A tyrosine sits in a loop of human prostate and testis expressed protein 2, just after a lysine, a histidine and two leucines. This protein is the target, and the binder is a helical minibinder of 83 residues. Every structure and every verdict on binding here comes from computation, and none has been checked by experiment.

Target sequence: TEIMCYECKKYHLGLCYGVMTSCSLKHKQSCAVENFYILTRKGQSMYHYSKLSCMTSCEDINFLGFTKRVELICCDHSNYCNLPEGV

Starting binder: MEEIKRELYEIMLEEARRWGGNFKEAASEAIFMFDMLREEGASEETMREFLRELREAVDSSDAESFIKRARRVFLNFLRRLRQ

Backbone model:
């Protein structure tokens, strides 16, 4: 059974600021949400935007850089499971 | 240009404080709007025009109205830059 995922380059608070499309999961892929945060000098993580995709070898991971944080969230349990909700 | 970013940030956070809104979401919206317009090539002059129009939305009667108007202003400038 093929799982379909959302695909969007820049998704922000319910809107895709580009073309929202879909993709079907291929071998070893998951629906992915990449949540991009900007880190302030006071240490606050401020949400910037999300990227939605079909991602190969997706793992739930947080990447921390000097001024940026990326939260990767993966799912393959249902169609279009990679829609950011509440976070 | 950092002054403009700070001013945009302050506008969004002041409105969140005024209406009891979510500071994290307000800050994210400010950062997103600034970065998106700059990525599309907005000059400092264009950014100041954007801020002027955004401040007009401050007259809104509630947070939902402010956010809707602010997003309308943002999208208008974004469309203008993409011409």

The first mutant combines Y9L in helix 1 of the binder with F32Y in helix 2. Neither original residue has contacts that can be assigned, because the starting design has no reliable position on the target. Relative to the start, predicted binding remains just as poor. Removing one aromatic ring and adding a hydroxyl to another does not settle the binder, and both edits are dropped.

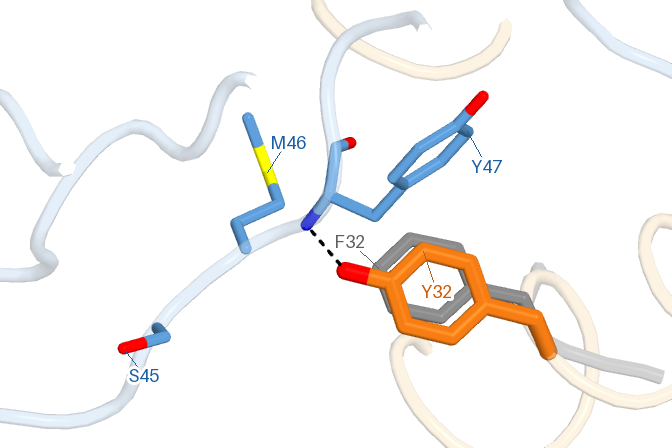
F32Y with the old binder laid onto the new pose, showing the old side chain in gray, the new one in orange and target S45, M46 and Y47 in blue. In every panel, a dashed line is a polar contact in that particular model; the text goes by what most predictions agree on, which may be fewer bonds.

The next mutant shrinks two hydrophobic neighbors in helix 2, again without known contacts, through I31V and F32L. This form is predicted to grip the target as poorly as the start. Its placement is still uncertain, so it says little about either position, and the starting sequence stays.

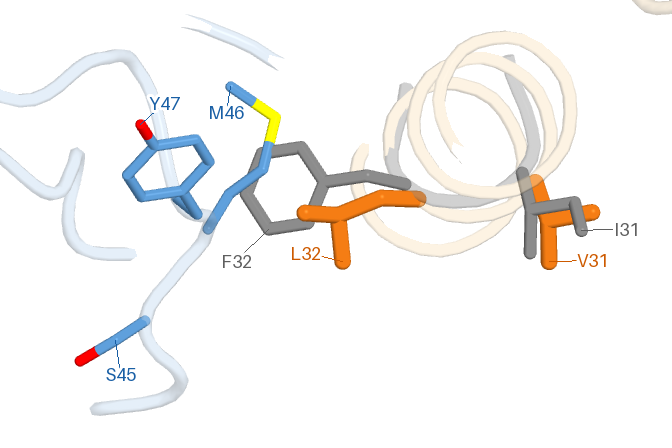
I31V and F32L near target S45, M46 and Y47, with the old binder laid onto the new pose.

Y9E exchanges the helix 1 tyrosine, which still has no defined partner, for an acid. When it is introduced into the starting design, modelled binding is left essentially unchanged. No dependable interface appears, and the edit is set aside.

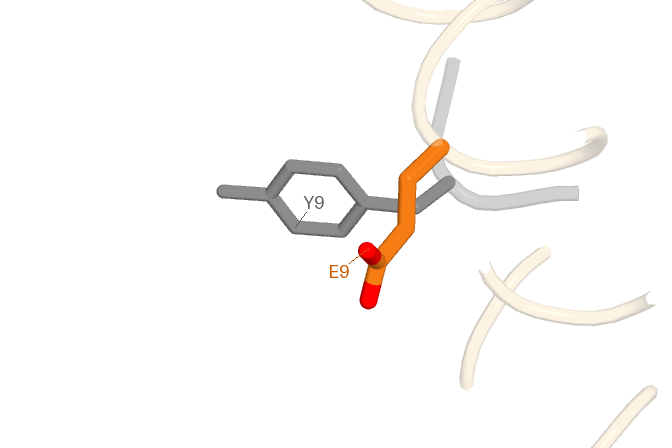
Y9E with the old binder laid onto the new pose and no target residue near enough to draw.

E29L replaces a helix 2 glutamate, likewise without an assigned partner, with leucine. The predicted verdict is far better. The binder now takes a definite position, with helices 2 and 4 against the target and L29 resting on target H12. Leucine can probably cover the histidine ring without the cost of stripping water from a carboxylate. This mutant becomes the best design so far.

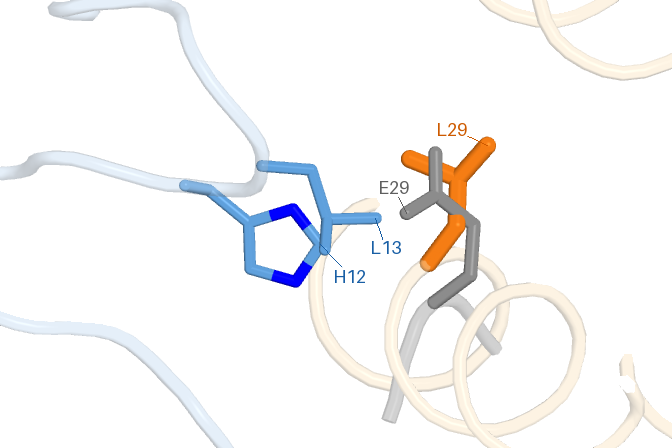
E29L beside target H12 and L13.

R71Y and L75W place two aromatics in helix 4. Binder R71 hydrogen bonds to target Y17 and the backbone of target L13 while lying against target L15, and binder L75 also touches Y17. Built from the best design so far, this variant is predicted to be much the weaker binder. It loses its defined position, perhaps because the rings crowd the target loop, although neither edit can be blamed alone. Both are discarded.

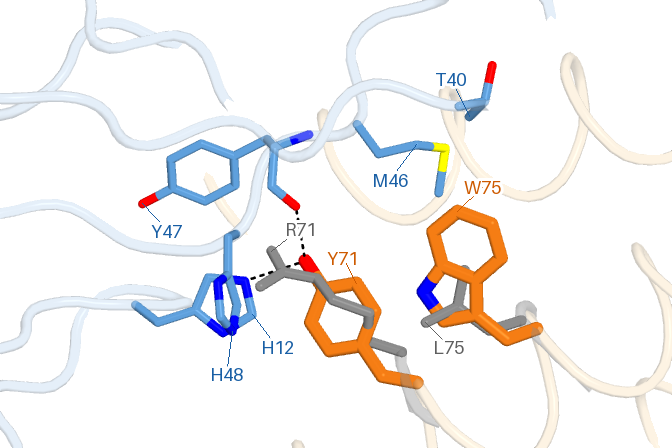
R71Y and L75W with target H12, T40, M46, Y47 and H48, the old binder overlaid on the new pose.

E25K reverses the charge of a helix 2 residue that leans on target L13, and I31V shortens one that grazes target I38, M46 and H48. With both in place, computed binding falls. K25 keeps the L13 contact and V31 meets M46, while binder F32 gains target H48 and binder R71 packs against target L13 and Y17. These added contacts do not explain the decline, and the pair is not kept.

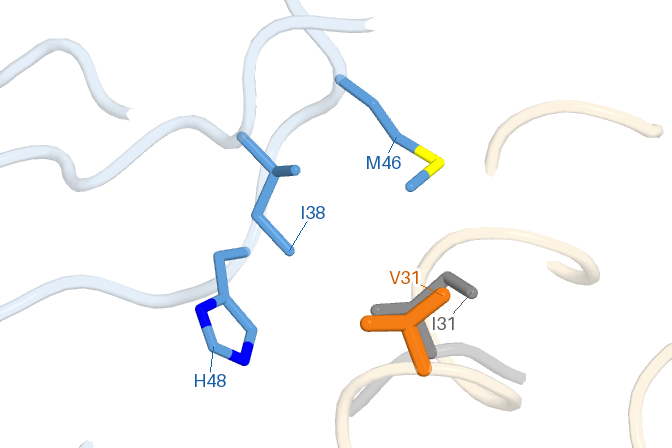
I31V among target I38, M46 and H48.

E25M changes only the glutamate that lies against target L13. Relative to the best design so far, predicted binding deteriorates. M25 still touches that leucine, as binder L29 and R71 now do, and binder F32 reaches target H48, but binder M36 leaves target Y17. An uncharged, greasy side chain here may shift helix 2 at the expense of its far end. E25 stays.

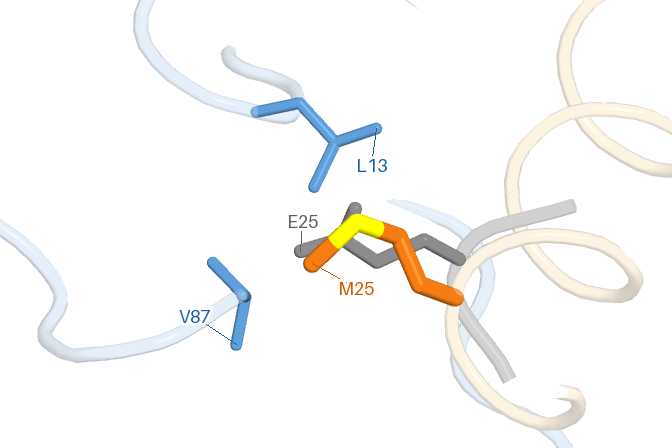
E25M beside target L13 and V87.

S28L and L75I come next. In helix 2, S28 hydrogen bonds to target H12 and the backbone of target Y47, while in helix 4, L75 rests on target Y17. This form is expected to grip the target far less tightly, and it cannot be placed with confidence. Leucine is bulkier than serine and cannot make its hydrogen bonds, a plausible cause, though L75I may contribute. Neither edit is retained.

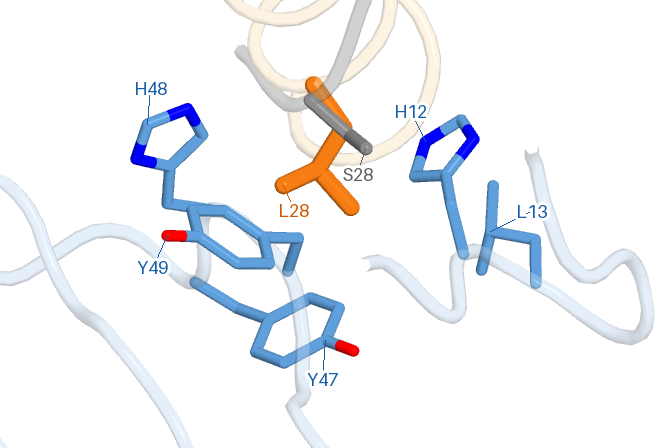
S28L with target H12, L13, Y47, H48 and Y49, the old binder overlaid on the new pose.

Y9E is now tried alongside E29L, where Y9 just brushes target M46. When it enters the best design so far, modelled binding is weakened. E9 makes only glancing contact with target T40 and R41. The binder's own L13 meets T40, and binder R6 presses against the like-charged R41. Meanwhile target Y17 loses its hydrogen bond from binder R71 and its contact with binder L75. Helix 1 seems to gain contact at a cost to helix 4, and the mutant is set aside.

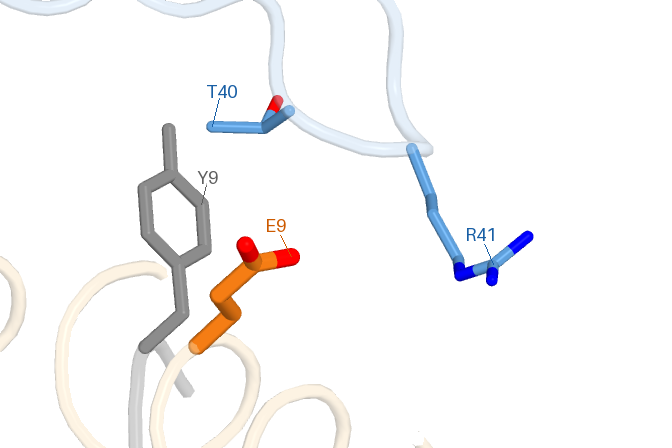
Y9E near target T40 and R41, with the old binder laid onto the new pose.

A27S adds a hydroxyl to a helix 2 alanine that scarcely reaches target M46. The computed verdict is no real difference. Serine reaches M46 no better, presumably because it is also short, and binder R71 slips off target L15 with little apparent consequence. The alanine remains.

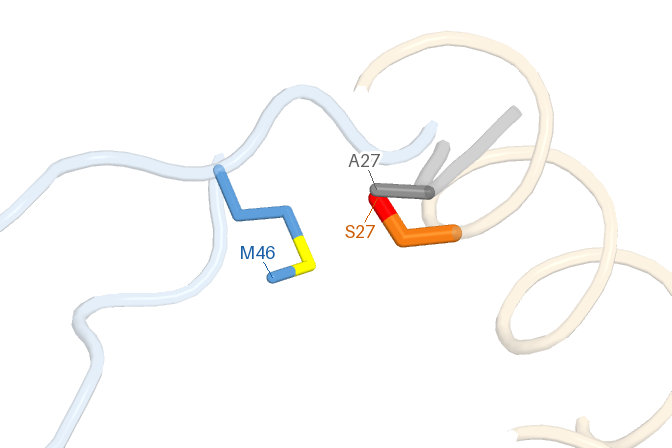
A27S beside target M46.

F74Y adds a hydroxyl to the helix 4 phenylalanine that sits against target Y17. Made from the best design so far, this variant is by far the weaker binder in prediction. No reliable arrangement of the two proteins survives. The tip of the ring probably occupies a snug, nonpolar space with no room or partner for a hydroxyl, and F74 is kept.

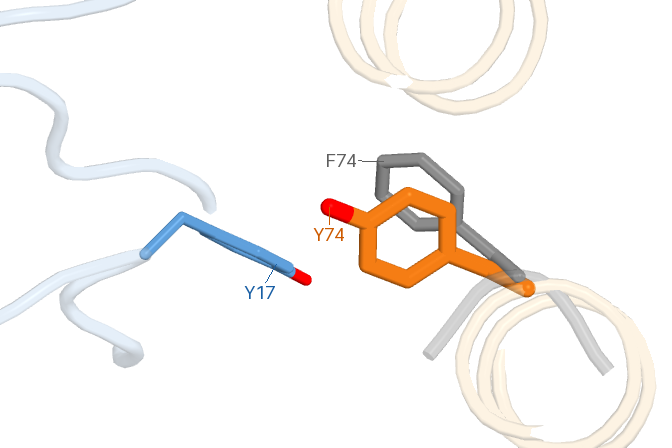
F74Y beside target Y17.

S28Q and D35T alter two polar residues of helix 2. S28 links target H12 with the backbone of target Y47, and D35 both lies against target H48 and hydrogen bonds to it. With these edits in place, predicted binding falls steeply, and the binder's position becomes uncertain. Glutamine may be too long for the serine's space, or threonine may fail to reach the histidine. The effects cannot be separated, and both edits are dropped.

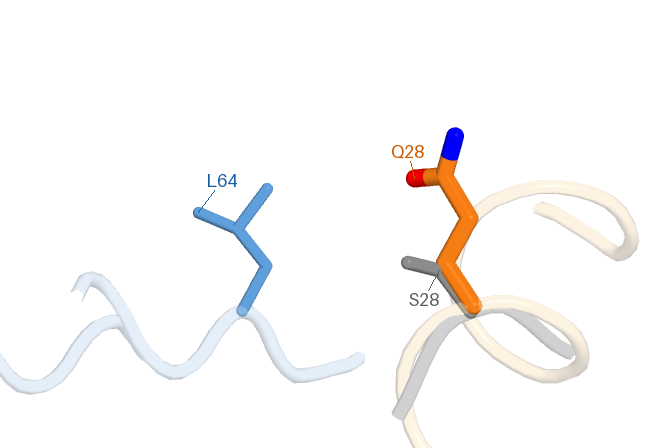
S28Q with target L64, the old binder overlaid on the new pose.

Y9E returns, paired with R71Q. Y9 grazes target M46, while R71 touches target L15 and hydrogen bonds to target Y17 and the L13 backbone. Relative to the best design so far, predicted binding improves. E9 has no lasting contact, and Q71 keeps the backbone bond and the L15 contact but gives up the bond to Y17. Since Y9E alone is unfavorable on the same background, the gain points to R71Q, at least in the company of E9. A neutral amide may serve the backbone at a lower cost of burial than a charged arginine. Both edits join E29L.

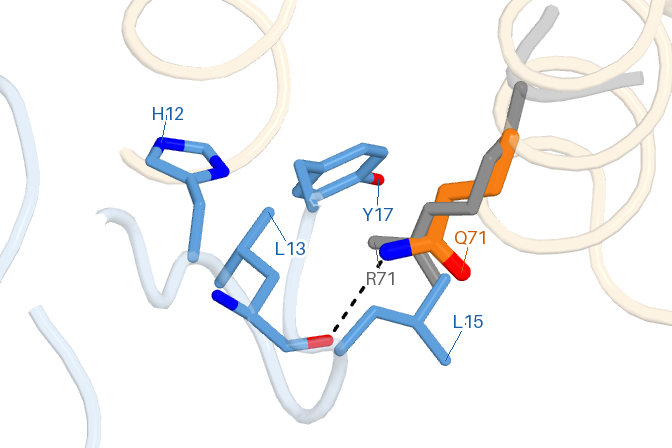
R71Q among target H12, L13, L15 and Y17.

E25M is tried on this new background, where E25 still leans on target L13. This form is predicted to grip the target far less tightly. M25 holds on to L13, binder A27 gains target M46, and binder Q71 bonds to target Y17. However, binder F32 loses target K10, and binder M36 and L78 both leave Y17. The repeated loss at M36 again suggests that methionine shifts the helix. The edit is rejected.

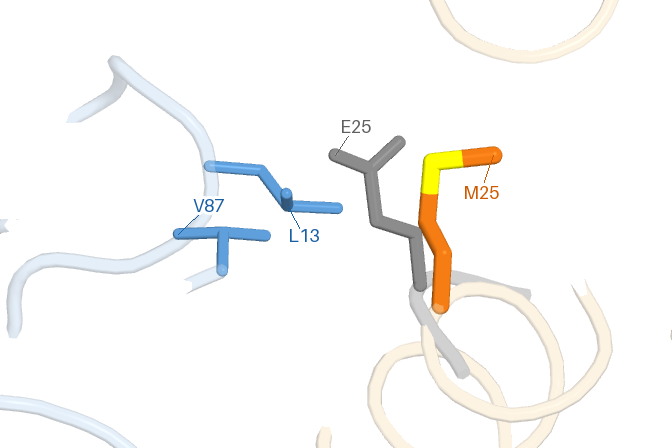
E25M near target L13 and V87.

F32W and E39Y enlarge two helix 2 residues. F32 nestles among target K10, H12, Y17 and Y49, and E39 forms a salt bridge with K10. When the pair is introduced, modelled binding is greatly weakened, leaving no trustworthy placement. Tryptophan may overfill the hollow, and tyrosine lacks the charge for the salt bridge. Either could be responsible, and neither is carried forward.

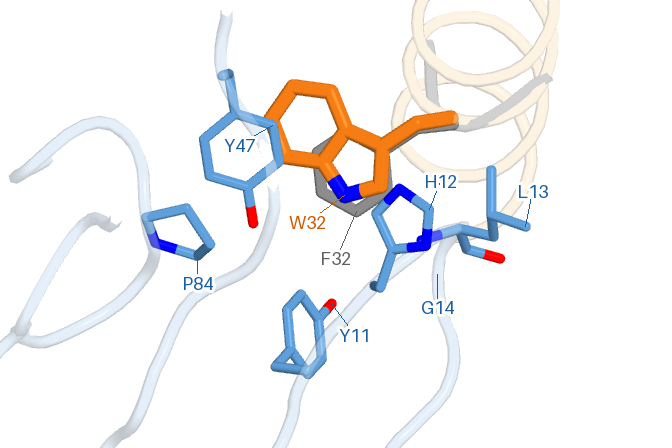
F32W with target Y11, H12, L13, G14, Y47 and P84, the old binder overlaid on the new pose.

A27E lengthens the helix 2 alanine, which now has no persistent contact with the target. The predicted verdict is better. E27 lies against target M46, probably because its methylene groups span a gap that alanine and serine cannot, while its charge can stay in water. The gain comes even though binder R6 approaches the like-charged target R41 and binder L78 leaves target Y17. A27E enters the best design so far.

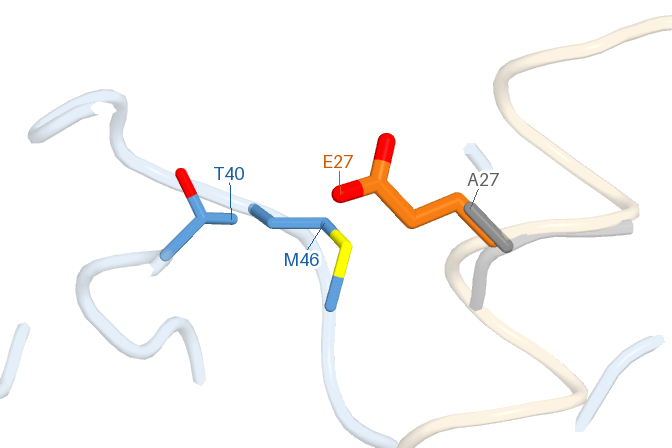
A27E beside target T40 and M46.

E25K and M33Q both lie in helix 2, where E25 now touches target L13 and V87 and M33 has no steady partner on the target. With the two in place, computed binding stays about level. K25 keeps only L13, and Q33 stays out of contact. Binder L29 gains target L13, binder L75 gains target L15, and binder R6 withdraws from target R41. Against this, binder I31 loses target M46 and binder F32 loses target K10. The changes may cancel, and the edits are not adopted.

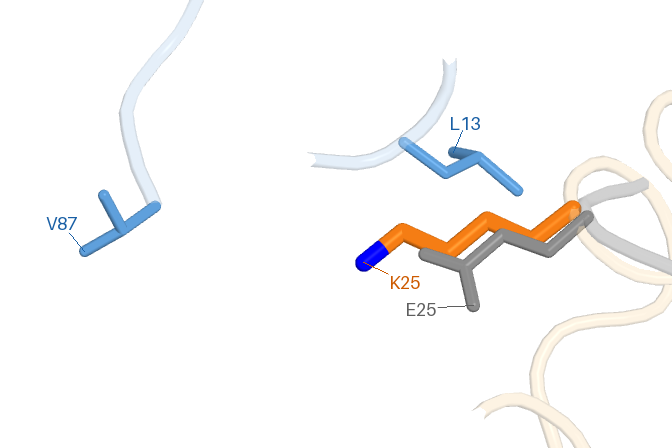
E25K beside target L13 and V87.

The best design overall carries Y9E, A27E, E29L and R71Q. It is predicted to bind far better than the start, with moderate confidence in the interface. In its modelled complex, binder E9 forms a salt bridge with target R41, which may offset the nearby positive charge of binder R6.

Final binder: MEEIKRELEEIMLEEARRWGGNFKEAESLAIFMFDMLREEGASEETMREFLRELREAVDSSDAESFIKRAQRVFLNFLRRLRQ

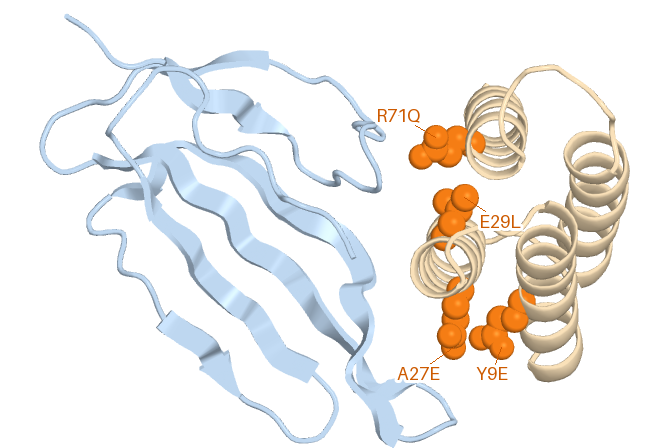
The final complex, with the target in pale blue, the binder in pale orange and side chains that differ from the start as orange spheres.

The predictions favor a binder whose helix 2 spans the target's loop and strand residues. They favor leucine over glutamate at binder position 29, against target H12, and a side chain long enough to reach target M46 at position 27, where glutamate serves. The same helix retains a small hydrogen-bonding serine at 28, phenylalanine in the hollow at 32, and acids at 35 and 39 for target H48 and K10, although these four are tested only through paired edits. Binder M36, F74 and L75 give target Y17 a nonpolar surround, and glutamine at 71, accompanied by glutamate at 9, holds the backbone of target L13. The predictions disfavor methionine at 25, a hydroxyl on the ring at 74, glutamate at 9 without the glutamine at 71, and the combinations that put larger side chains at 28, at 32 and 39, or aromatic rings at 71 and 75.